Redesigning a minibinder against an AdoMet activation domain

The target was an AdoMet activation domain-containing protein from Bacillota.

Target sequence: MKIERQEVLRYLGYRQQTLDTAMDTLLRECLAEMEGTLRKSYVYDIYPVEIKGDQVKLLSTNLTFPSKDLCQHLQNSDRCVLMAATLGLKIDQKIAFYSRFELTKGIIMDACATTAIEALCDEVQLEVAAKAEQEGYTITNRYSPGYGDLSLTHQKDILKVLNTYPRIGLTVNENYLMLPRKSVTALIGLEKYAGHKETAVAKDKCNNCLAKNCRFRRGGDISEEKP

Starting binder sequence: GKKVIISAGKLLDAIEEAIAKLKELGDEEKLKEIKKLQKKFDKIIEKNSGGKKLNYAQKRKKNVIVDEEDAKRVFKLAGEAEEKLEKRK

Backbone model:
């Protein structure tokens, strides 16, 4: 997994390359230290989806999500993937240590780790897309609790359904904060296409990859809200 | 005072973590202190958003400028509470 320097800078609030030497050195140190610290893991399972009123039900589970935004996101999906991913506890410990004793380094390390967990989720999504393609499905983007009107209170039940604690060491506290902290849960819709469509979507992922499309779609503002 | 640019999400998550741990420890004095900091940062974040409350996802994408000593105090309180809870185990 390669961590994109430009994405870290966006999380730190930089628009262009304006780092002074001290900040550049600190960023390179954080990236190097993080590489040796990550303990990446992920799980996902697939569930049939039923949408009724403004609720999404994952069949074969107790999960029901009252959310108009999730209904819209999954409106063309008859199945969804429920996923969880984590960077492990060690990077959390380093971020906490630096945040307490060297705040600037803690802020930079946190941004590095945020970029890394998103990169891990992108890798999981690519794996899901490849498997879905083999069964005649395309995928939606990820949708996570805490976005739109999908309540963060569902986090505990999502982790229980995925059995994340024994599988990847992931749990949640009473305030809906995941442990390890650099972790993600998400739903990905599976949409069946009209039979004769080729697998151009999966092949076009490299042509539509972040580096090429980021340049045209960047807009230059990381504060912009996009689910 | 000296200022720092920090993610609203990072700051608020550390505050919520500190509150939970201080409640578990029964440290009323530090719990009162962290709640004052929480209130202060909530006002700063709300002011920077034109008076509108941000949802979870919006907060995680928003950077704010705060007093460096206030931010350091949050992380010190969170770290000390974590350290004390680890010693109980």
């Amino acid at each position: 997994m390669k961590i994109e320097r430009q994405e870290v800078l966006r999380y730190l609030g930089y628009r262009q390359q304006t780092l002074d030497t001290a900040m550049d050195t600190l960023l390179r140190e954080c990236l190097a230290e993080m590489e040796g610290t990550l303990r990446k893991s992920y799980v996902y399972d697939i569930y049939p989806v039923e949408i009724k009123g403004d609720q999404v039900k994952l069949l074969s589970t107790n999960l029901t999500f009252p959310s108009k935004d999730l209904c819209q996101h999954l409106q063309n999906s008859d199945r969804c993937v429920l996923m969880a991913a984590t960077l492990g506890l060690k990077i959390d410990q380093k971020i906490a240590f630096y945040s307490r004793f060297e705040l600037t380094k803690g802020i930079i390390m946190d941004a590095c780790a945020t970029t890394a967990i998103e990169a891990l989720c992108d890798e999981v999504q690519l794996e899901v897309a490849a498997k879905a393609e083999q069964e005649g499905y395309t995928i939606t983007n990820r949708y996570s609790p805490g976005y739109g009107d999908l309540s963060l209170t569902h986090q505990k039940d999502i982790l229980k359904v995925l059995n994340t604690y024994p599988r990847i060491g992931l749990t949640v506290n009473e305030n809906y904060l995941m442990l390890p902290r650099k972790s993600v849960t998400a739903l990905i819709g599976l949409e069946k296409y009209a039979g004769h469509k080729e697998t151009a979507v999966a092949k076009d992922k490299c042509n539509n990859c972040l580096a090429k499309n980021c340049r045209f779609r960047r807009g230059g503002d990381i504060s912009e809200e996009k689910p | 005072g000296k200022k720092v640019i920090i993610s609203a999400g990072k700051l608020l998550d550390a505050i919520e973590e500190a509150i939970a741990k201080l409640k578990e420890l029964g440290d009323e004095e530090k719990l009162k202190e962290i709640k004052k900091l929480q209130k202060k940062f909530d006002k700063i974040i709300e002011k920077n958003s034109g008076g509108k409350k941000l949802n979870y996802a919006q907060k995680r994408k928003k950077n704010v400028i705060v007093d460096e000593e206030d931010a350091k105090r949050v992380f010190k309180l969170a770290g000390e509470a974590e350290e004390k809870l680890e010693k109980r185990k």

All structures here were computer models, and every effect on binding was predicted from them rather than measured.

1. With the starting binder as the baseline, changing its glutamate 16 to arginine, alanine 20 to leucine and phenylalanine 75 to tryptophan sharply lowered predicted affinity. Phe75, in the fourth helix, had rested against target Ser99 and Leu103, while Glu16, in the first helix, had grazed target Asn175 and Leu177. The larger ring may have fitted poorly, but the variant could not be placed reliably, so the cause stayed uncertain.

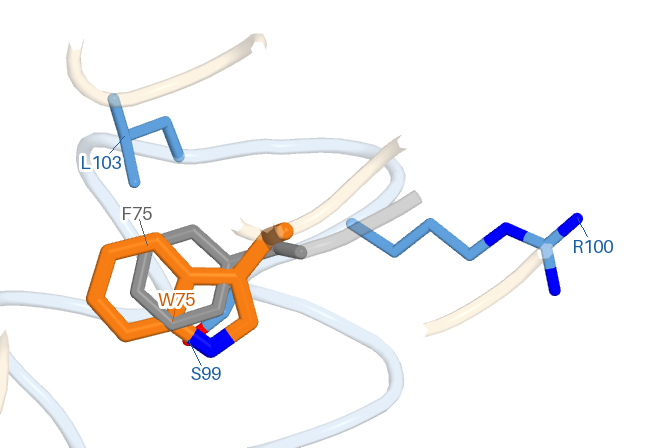
Phenylalanine 75 to tryptophan beside target Ser99, Arg100 and Leu103, with the old side chain gray, the new one orange and target residues blue. Throughout, dashed lines are the polar contacts of just the one model drawn; a bond that most other predictions lack is treated as absent in the text.

2. Glutamate 16 to arginine, glutamate 17 to aspartate and phenylalanine 75 to histidine were computed against the baseline, and the outcome was strongly negative for binding. Binder Glu17 had formed a salt bridge with target Arg181. Shortening that acid and putting a positive charge next to it could have spoiled the pairing, although there was no dependable bound model to check.

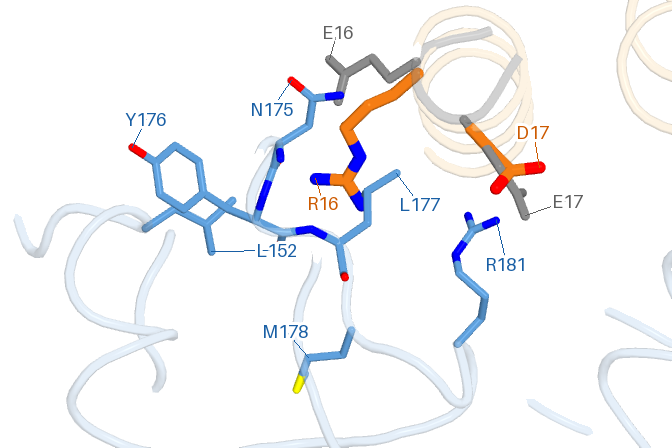
Glutamate 16 to arginine and glutamate 17 to aspartate, overlaid on the earlier pose near target Asn175, Leu177 and Arg181.

3. Carrying asparagine 55 to alanine and lysine 72 to glutamine, the binder was predicted to attach more firmly. Its loop residue Asn55 had only brushed target Gly146 and Gly148, whereas Ala55 settled against target Tyr147. Nearby, binder Ala57 gained contact with target Gly146 and binder Gln58 with Tyr147, while binder Arg60 no longer sat near the like-charged target Lys182. Position 72 touched target Leu103 either way. The smaller residue at 55 plausibly let the loops nestle together, and both replacements entered the baseline.

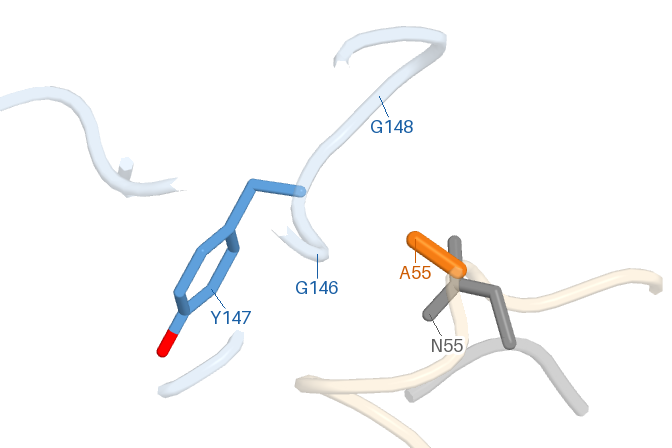
Asparagine 55 to alanine beside target Gly146, Tyr147 and Gly148.

4. Given glutamate 16 to glutamine, tyrosine 56 to tryptophan and phenylalanine 75 to histidine, the design was expected to bind far less readily. The original residues had lain against target Leu177, Leu152 and the Ser99/Leu103 patch, respectively. Disturbing these separate sites together left no trustworthy pose and no way to assign blame.

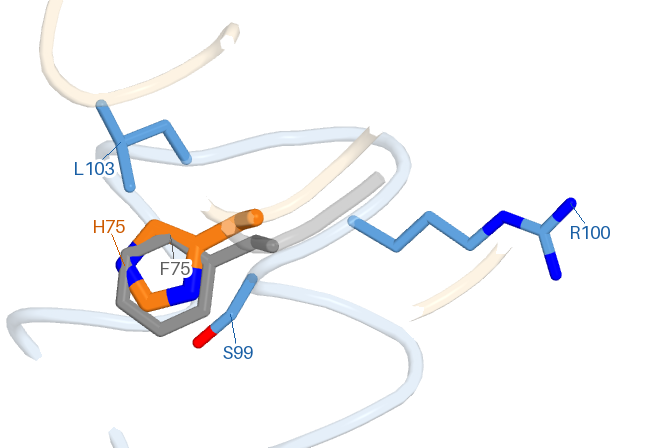
Phenylalanine 75 to histidine beside target Ser99, Arg100 and Leu103.

5. As a result of glutamine 58 to serine, lysine 62 to leucine and lysine 76 to leucine, predicted affinity was lost. Gln58, in the binder's third helix, had leaned on target Tyr147, which the shorter serine hardly reached. Neither leucine found a firm contact to compensate, and binder Glu16 lost its packing against target Leu177.

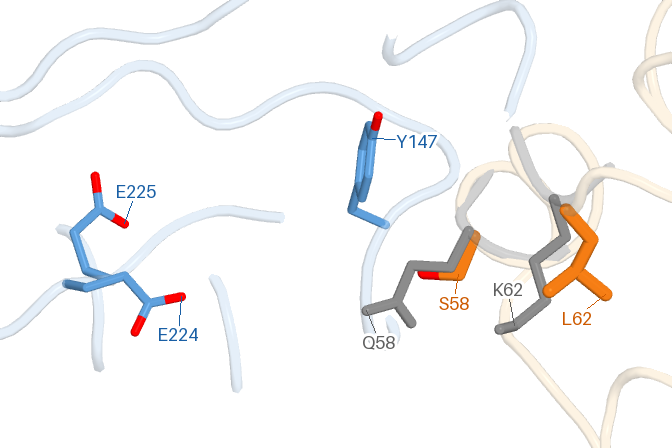
Glutamine 58 to serine and lysine 62 to leucine, with target Tyr147, Glu224 and Glu225.

6. Relative to the baseline, lysine 62 to isoleucine, glutamate 68 to alanine and glutamate 83 to alanine lowered modelled affinity. Glu83, in the binder's fourth helix, had made a salt bridge with target Arg100 that alanine could not supply. That loss seemed the likeliest cause, since the other replaced residues had made little contact. New hydrogen bonds from binder Gln72 to the target backbone were not enough to rescue the design.

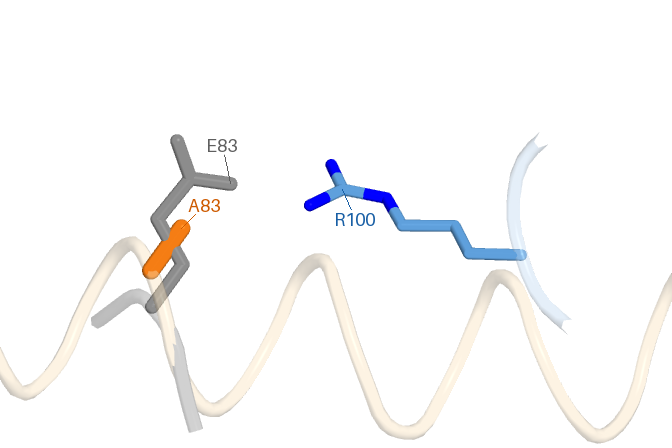
Glutamate 83 to alanine beside target Arg100.

7. For aspartate 13 to valine, alanine 57 to isoleucine and lysine 76 to tryptophan, the computed outcome was negative for binding. Binder Asp13 had paired with target Arg181, and Ala57 had fitted against target Gly146 and Tyr147, hydrogen bonding backbone to backbone with the glycine. Neither successor held a steady contact, and the pose shifted, although Trp76 did lie against target Arg100. Isoleucine was perhaps too bulky for so close an approach.

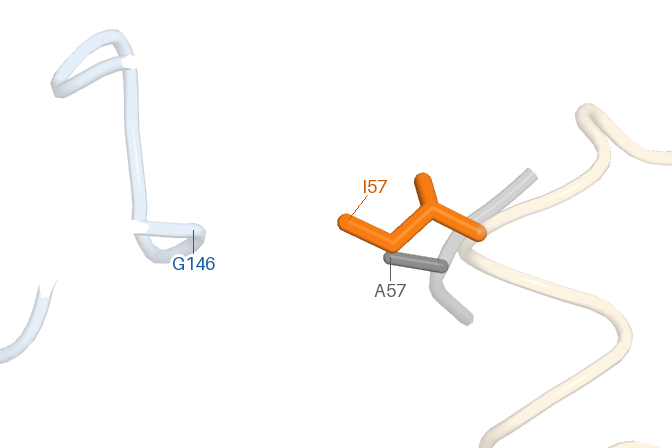
Alanine 57 to isoleucine near target Gly146, with the old binder overlaid on the new pose.

8. With glutamate 17 to arginine, alanine 57 to threonine and lysine 61 to glutamate, the binder was predicted to attach much less firmly. A positive charge now replaced a partner of target Arg181, a branched side chain occupied the snug site by target Gly146, and the lysine that had hydrogen bonded to target Tyr147 was gone. Any of these could have hurt, but no reliable complex emerged to distinguish them.

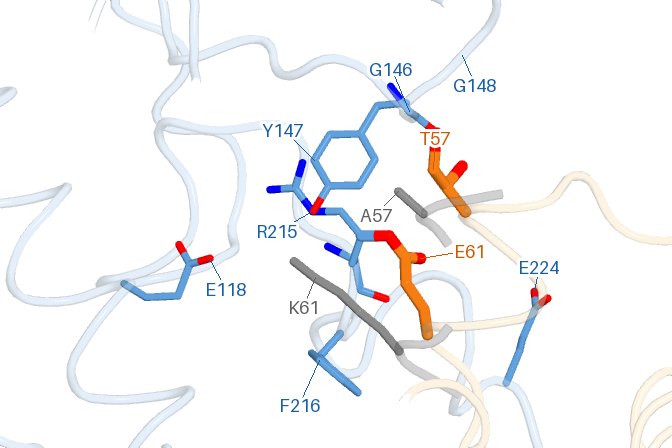
Lysine 61 to glutamate and alanine 57 to threonine, with target Gly146, Tyr147 and Gly148.

9. After isoleucine 5 to leucine, glutamine 58 to glutamate and glutamate 83 to aspartate, the design was expected to bind more readily. Position 5, in the first strand, still skimmed target Leu12 and Ile107, position 58 still met target Tyr147, and Asp83 preserved the bridge to target Arg100. The contacts did not explain the gain. All three replacements were carried into the baseline.

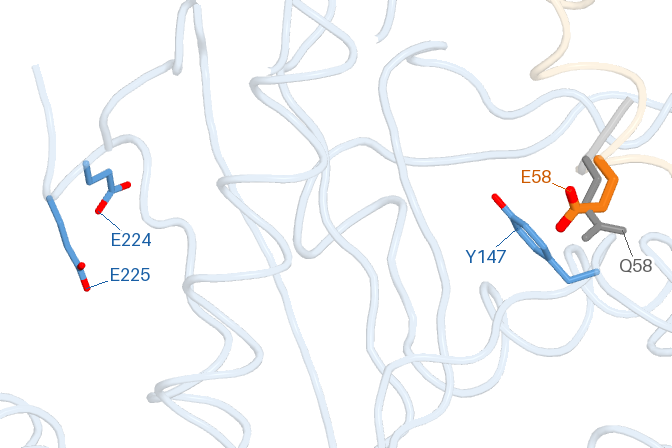
Glutamine 58 to glutamate, with target Tyr147, Glu224 and Glu225.

10. Changing serine 7 to arginine and asparagine 63 to isoleucine cost a great deal of predicted affinity. Asn63, in the binder's second strand, had hydrogen bonded to the backbone of target Tyr11, which an isoleucine side chain cannot do. Binder Arg7 bonded to that backbone instead, but the pose moved, taking binder Lys10 away from target Ser99 and Ile107 and close to the positive target Lys182.

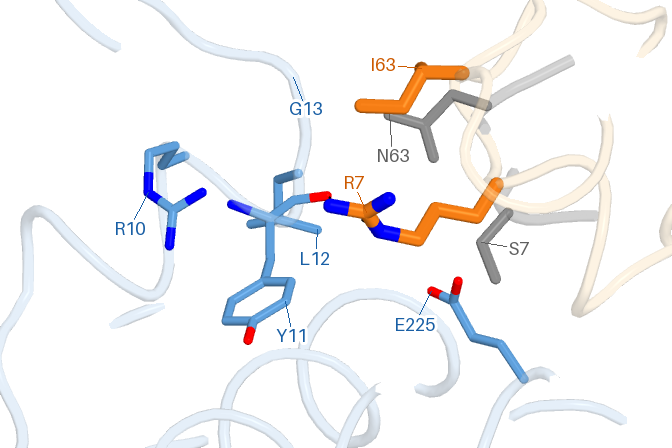
Asparagine 63 to isoleucine and serine 7 to arginine, with target Arg10, Tyr11, Leu12 and Gly13.

11. Against the same baseline, asparagine 63 to lysine and glutamate 80 to glycine greatly lowered predicted affinity. Lys63 kept the bond to target Tyr11, yet binder Lys10 lost its salt bridge to target Asp110, and binder Glu58 came off target Tyr147. The longer lysine may have altered the fit, or glycine may have weakened the fourth helix.

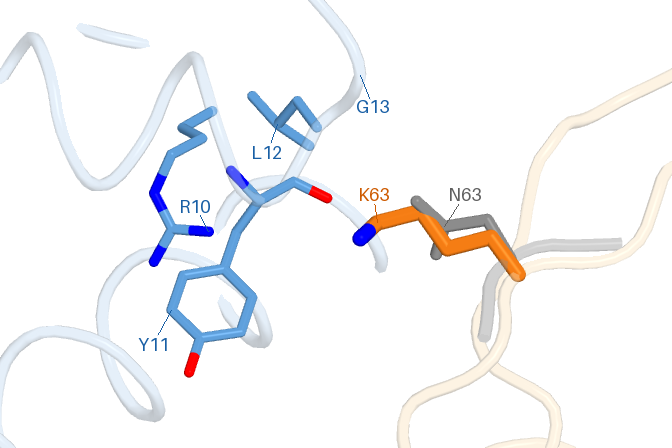
Asparagine 63 to lysine beside target Arg10, Tyr11, Leu12 and Gly13.

12. Glutamate 80 to aspartate with aspartate 83 to tyrosine was computed to be unfavorable for binding. The salt bridge to target Arg100 passed from binder position 83 to Asp80, leaving Tyr83 in only glancing contact, and binder Lys10 lost its bridge to target Asp110. An acid one helical turn earlier was apparently no substitute for one at 83.

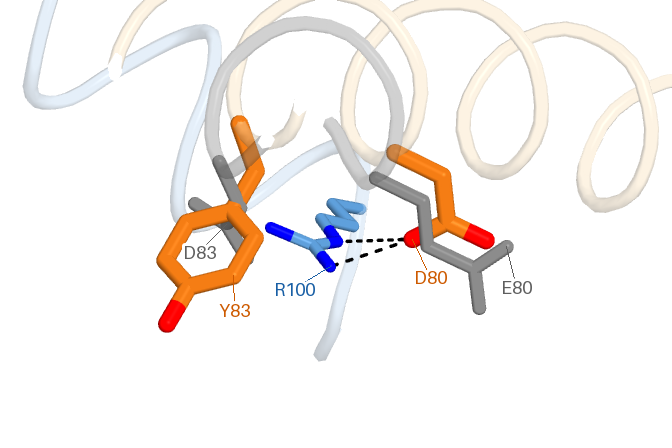
Glutamate 80 to aspartate and aspartate 83 to tyrosine beside target Arg100.

13. Bearing aspartate 13 to valine, alanine 55 to asparagine and glutamate 80 to aspartate, the binder was predicted to hold on far less firmly. Ala55 had sat against target Tyr147 and Gly148, but neither Asn55 nor Val13 made a lasting contact. The pose shifted and binder Tyr56 lost its backbone bond to target Gly146, although Asp80 again paired with target Arg100. Together with trial 3, this suggested a preference for alanine at 55 without isolating it.

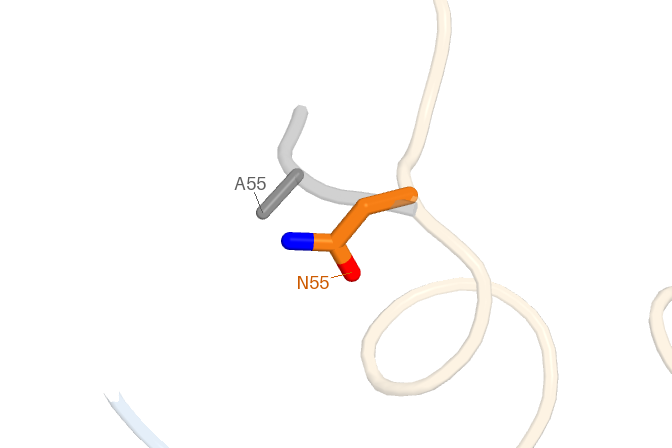
Alanine 55 to asparagine, with the old binder overlaid on the new pose.

14. With serine 7 to arginine, lysine 10 to leucine and alanine 20 to glutamate, the modelled design bound more readily. Leu10, in the first helix, stayed against target Ile107 and Asp110 but gave up lysine's hydrogen bond to target Ser99 and its bridge to Asp110. Arg7 took over that bridge despite lying near target Lys182, and Glu20 hydrogen bonded to target Asn173 and Asn175, where alanine had made no steady contact. Arg7 had also appeared in trial 10, so its value probably depended on the accompanying replacements. This design became the baseline.

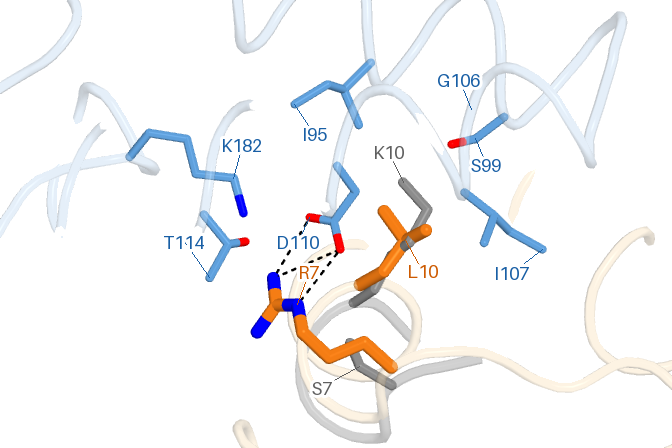
Lysine 10 to leucine and serine 7 to arginine, with target Ser99, Ile107, Asp110 and Lys182.

15. As a result of glutamate 20 to aspartate, glutamate 58 to aspartate and glutamate 80 to phenylalanine, predicted affinity was neither appreciably gained nor lost. Asp20 retained the bonds to target Asn173 and Asn175, Asp58 stayed on target Tyr147, and position 80 still only grazed target Arg100. The shorter acids seemed able to do the same jobs, and the baseline was kept.

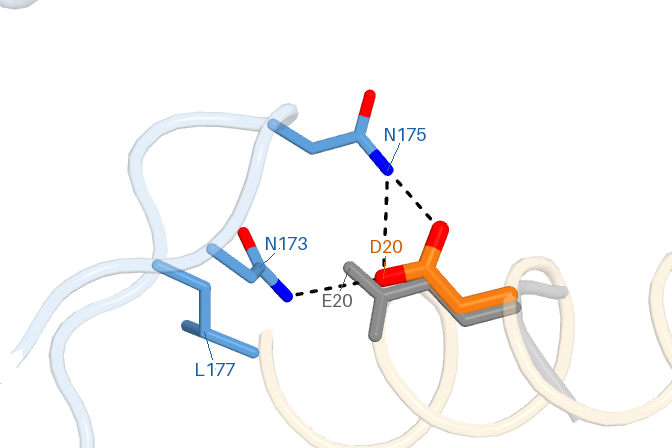
Glutamate 20 to aspartate beside target Asn173, Asn175 and Leu177.

The best design combined the replacements from trials 3, 9 and 14. It had a confidently modelled interface and was predicted to bind far better than the start.

Final binder sequence: GKKVLIRAGLLLDAIEEAIEKLKELGDEEKLKEIKKLQKKFDKIIEKNSGGKKLAYAEKRKKNVIVDEEDAQRVFKLAGEAEDKLEKRK

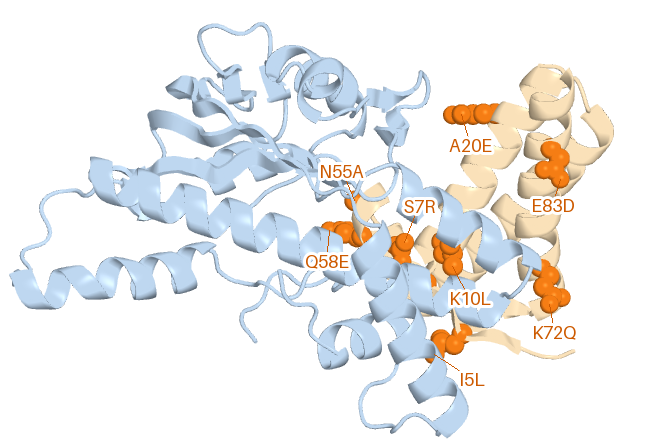
The final complex, with the target pale blue, the binder pale orange and side chains that differ from the start as orange spheres.

Because replacements always came in groups, the preferences at individual positions remained inferences. The predictions favored acids facing the target's arginines: binder Asp13, Glu16 and Glu17 around Arg181, and an acid at binder position 83 for Arg100. They also favored either acid at 20 for target Asn173 and Asn175, and binder Arg7 together with Leu10 over target Asp110 and Ile107.

Along the target's Gly146 to Gly148 loop, the models preferred small alanines at binder positions 55 and 57, with an acid at 58 and Lys61 against target Tyr147. The best design also kept binder Ile6 on target Ile107, Tyr56 on target Leu152, Asn63 bonded to the backbone of target Tyr11, and Phe75 on target Ser99, Arg100 and Leu103, although Phe75 was only ever replaced alongside Glu16. The predictions disfavored designs with branched residues at 57, serine at 58, isoleucine or lysine at 63, histidine or tryptophan at 75, no acid at 83, or neutral or positive replacements for the acids facing target Arg181.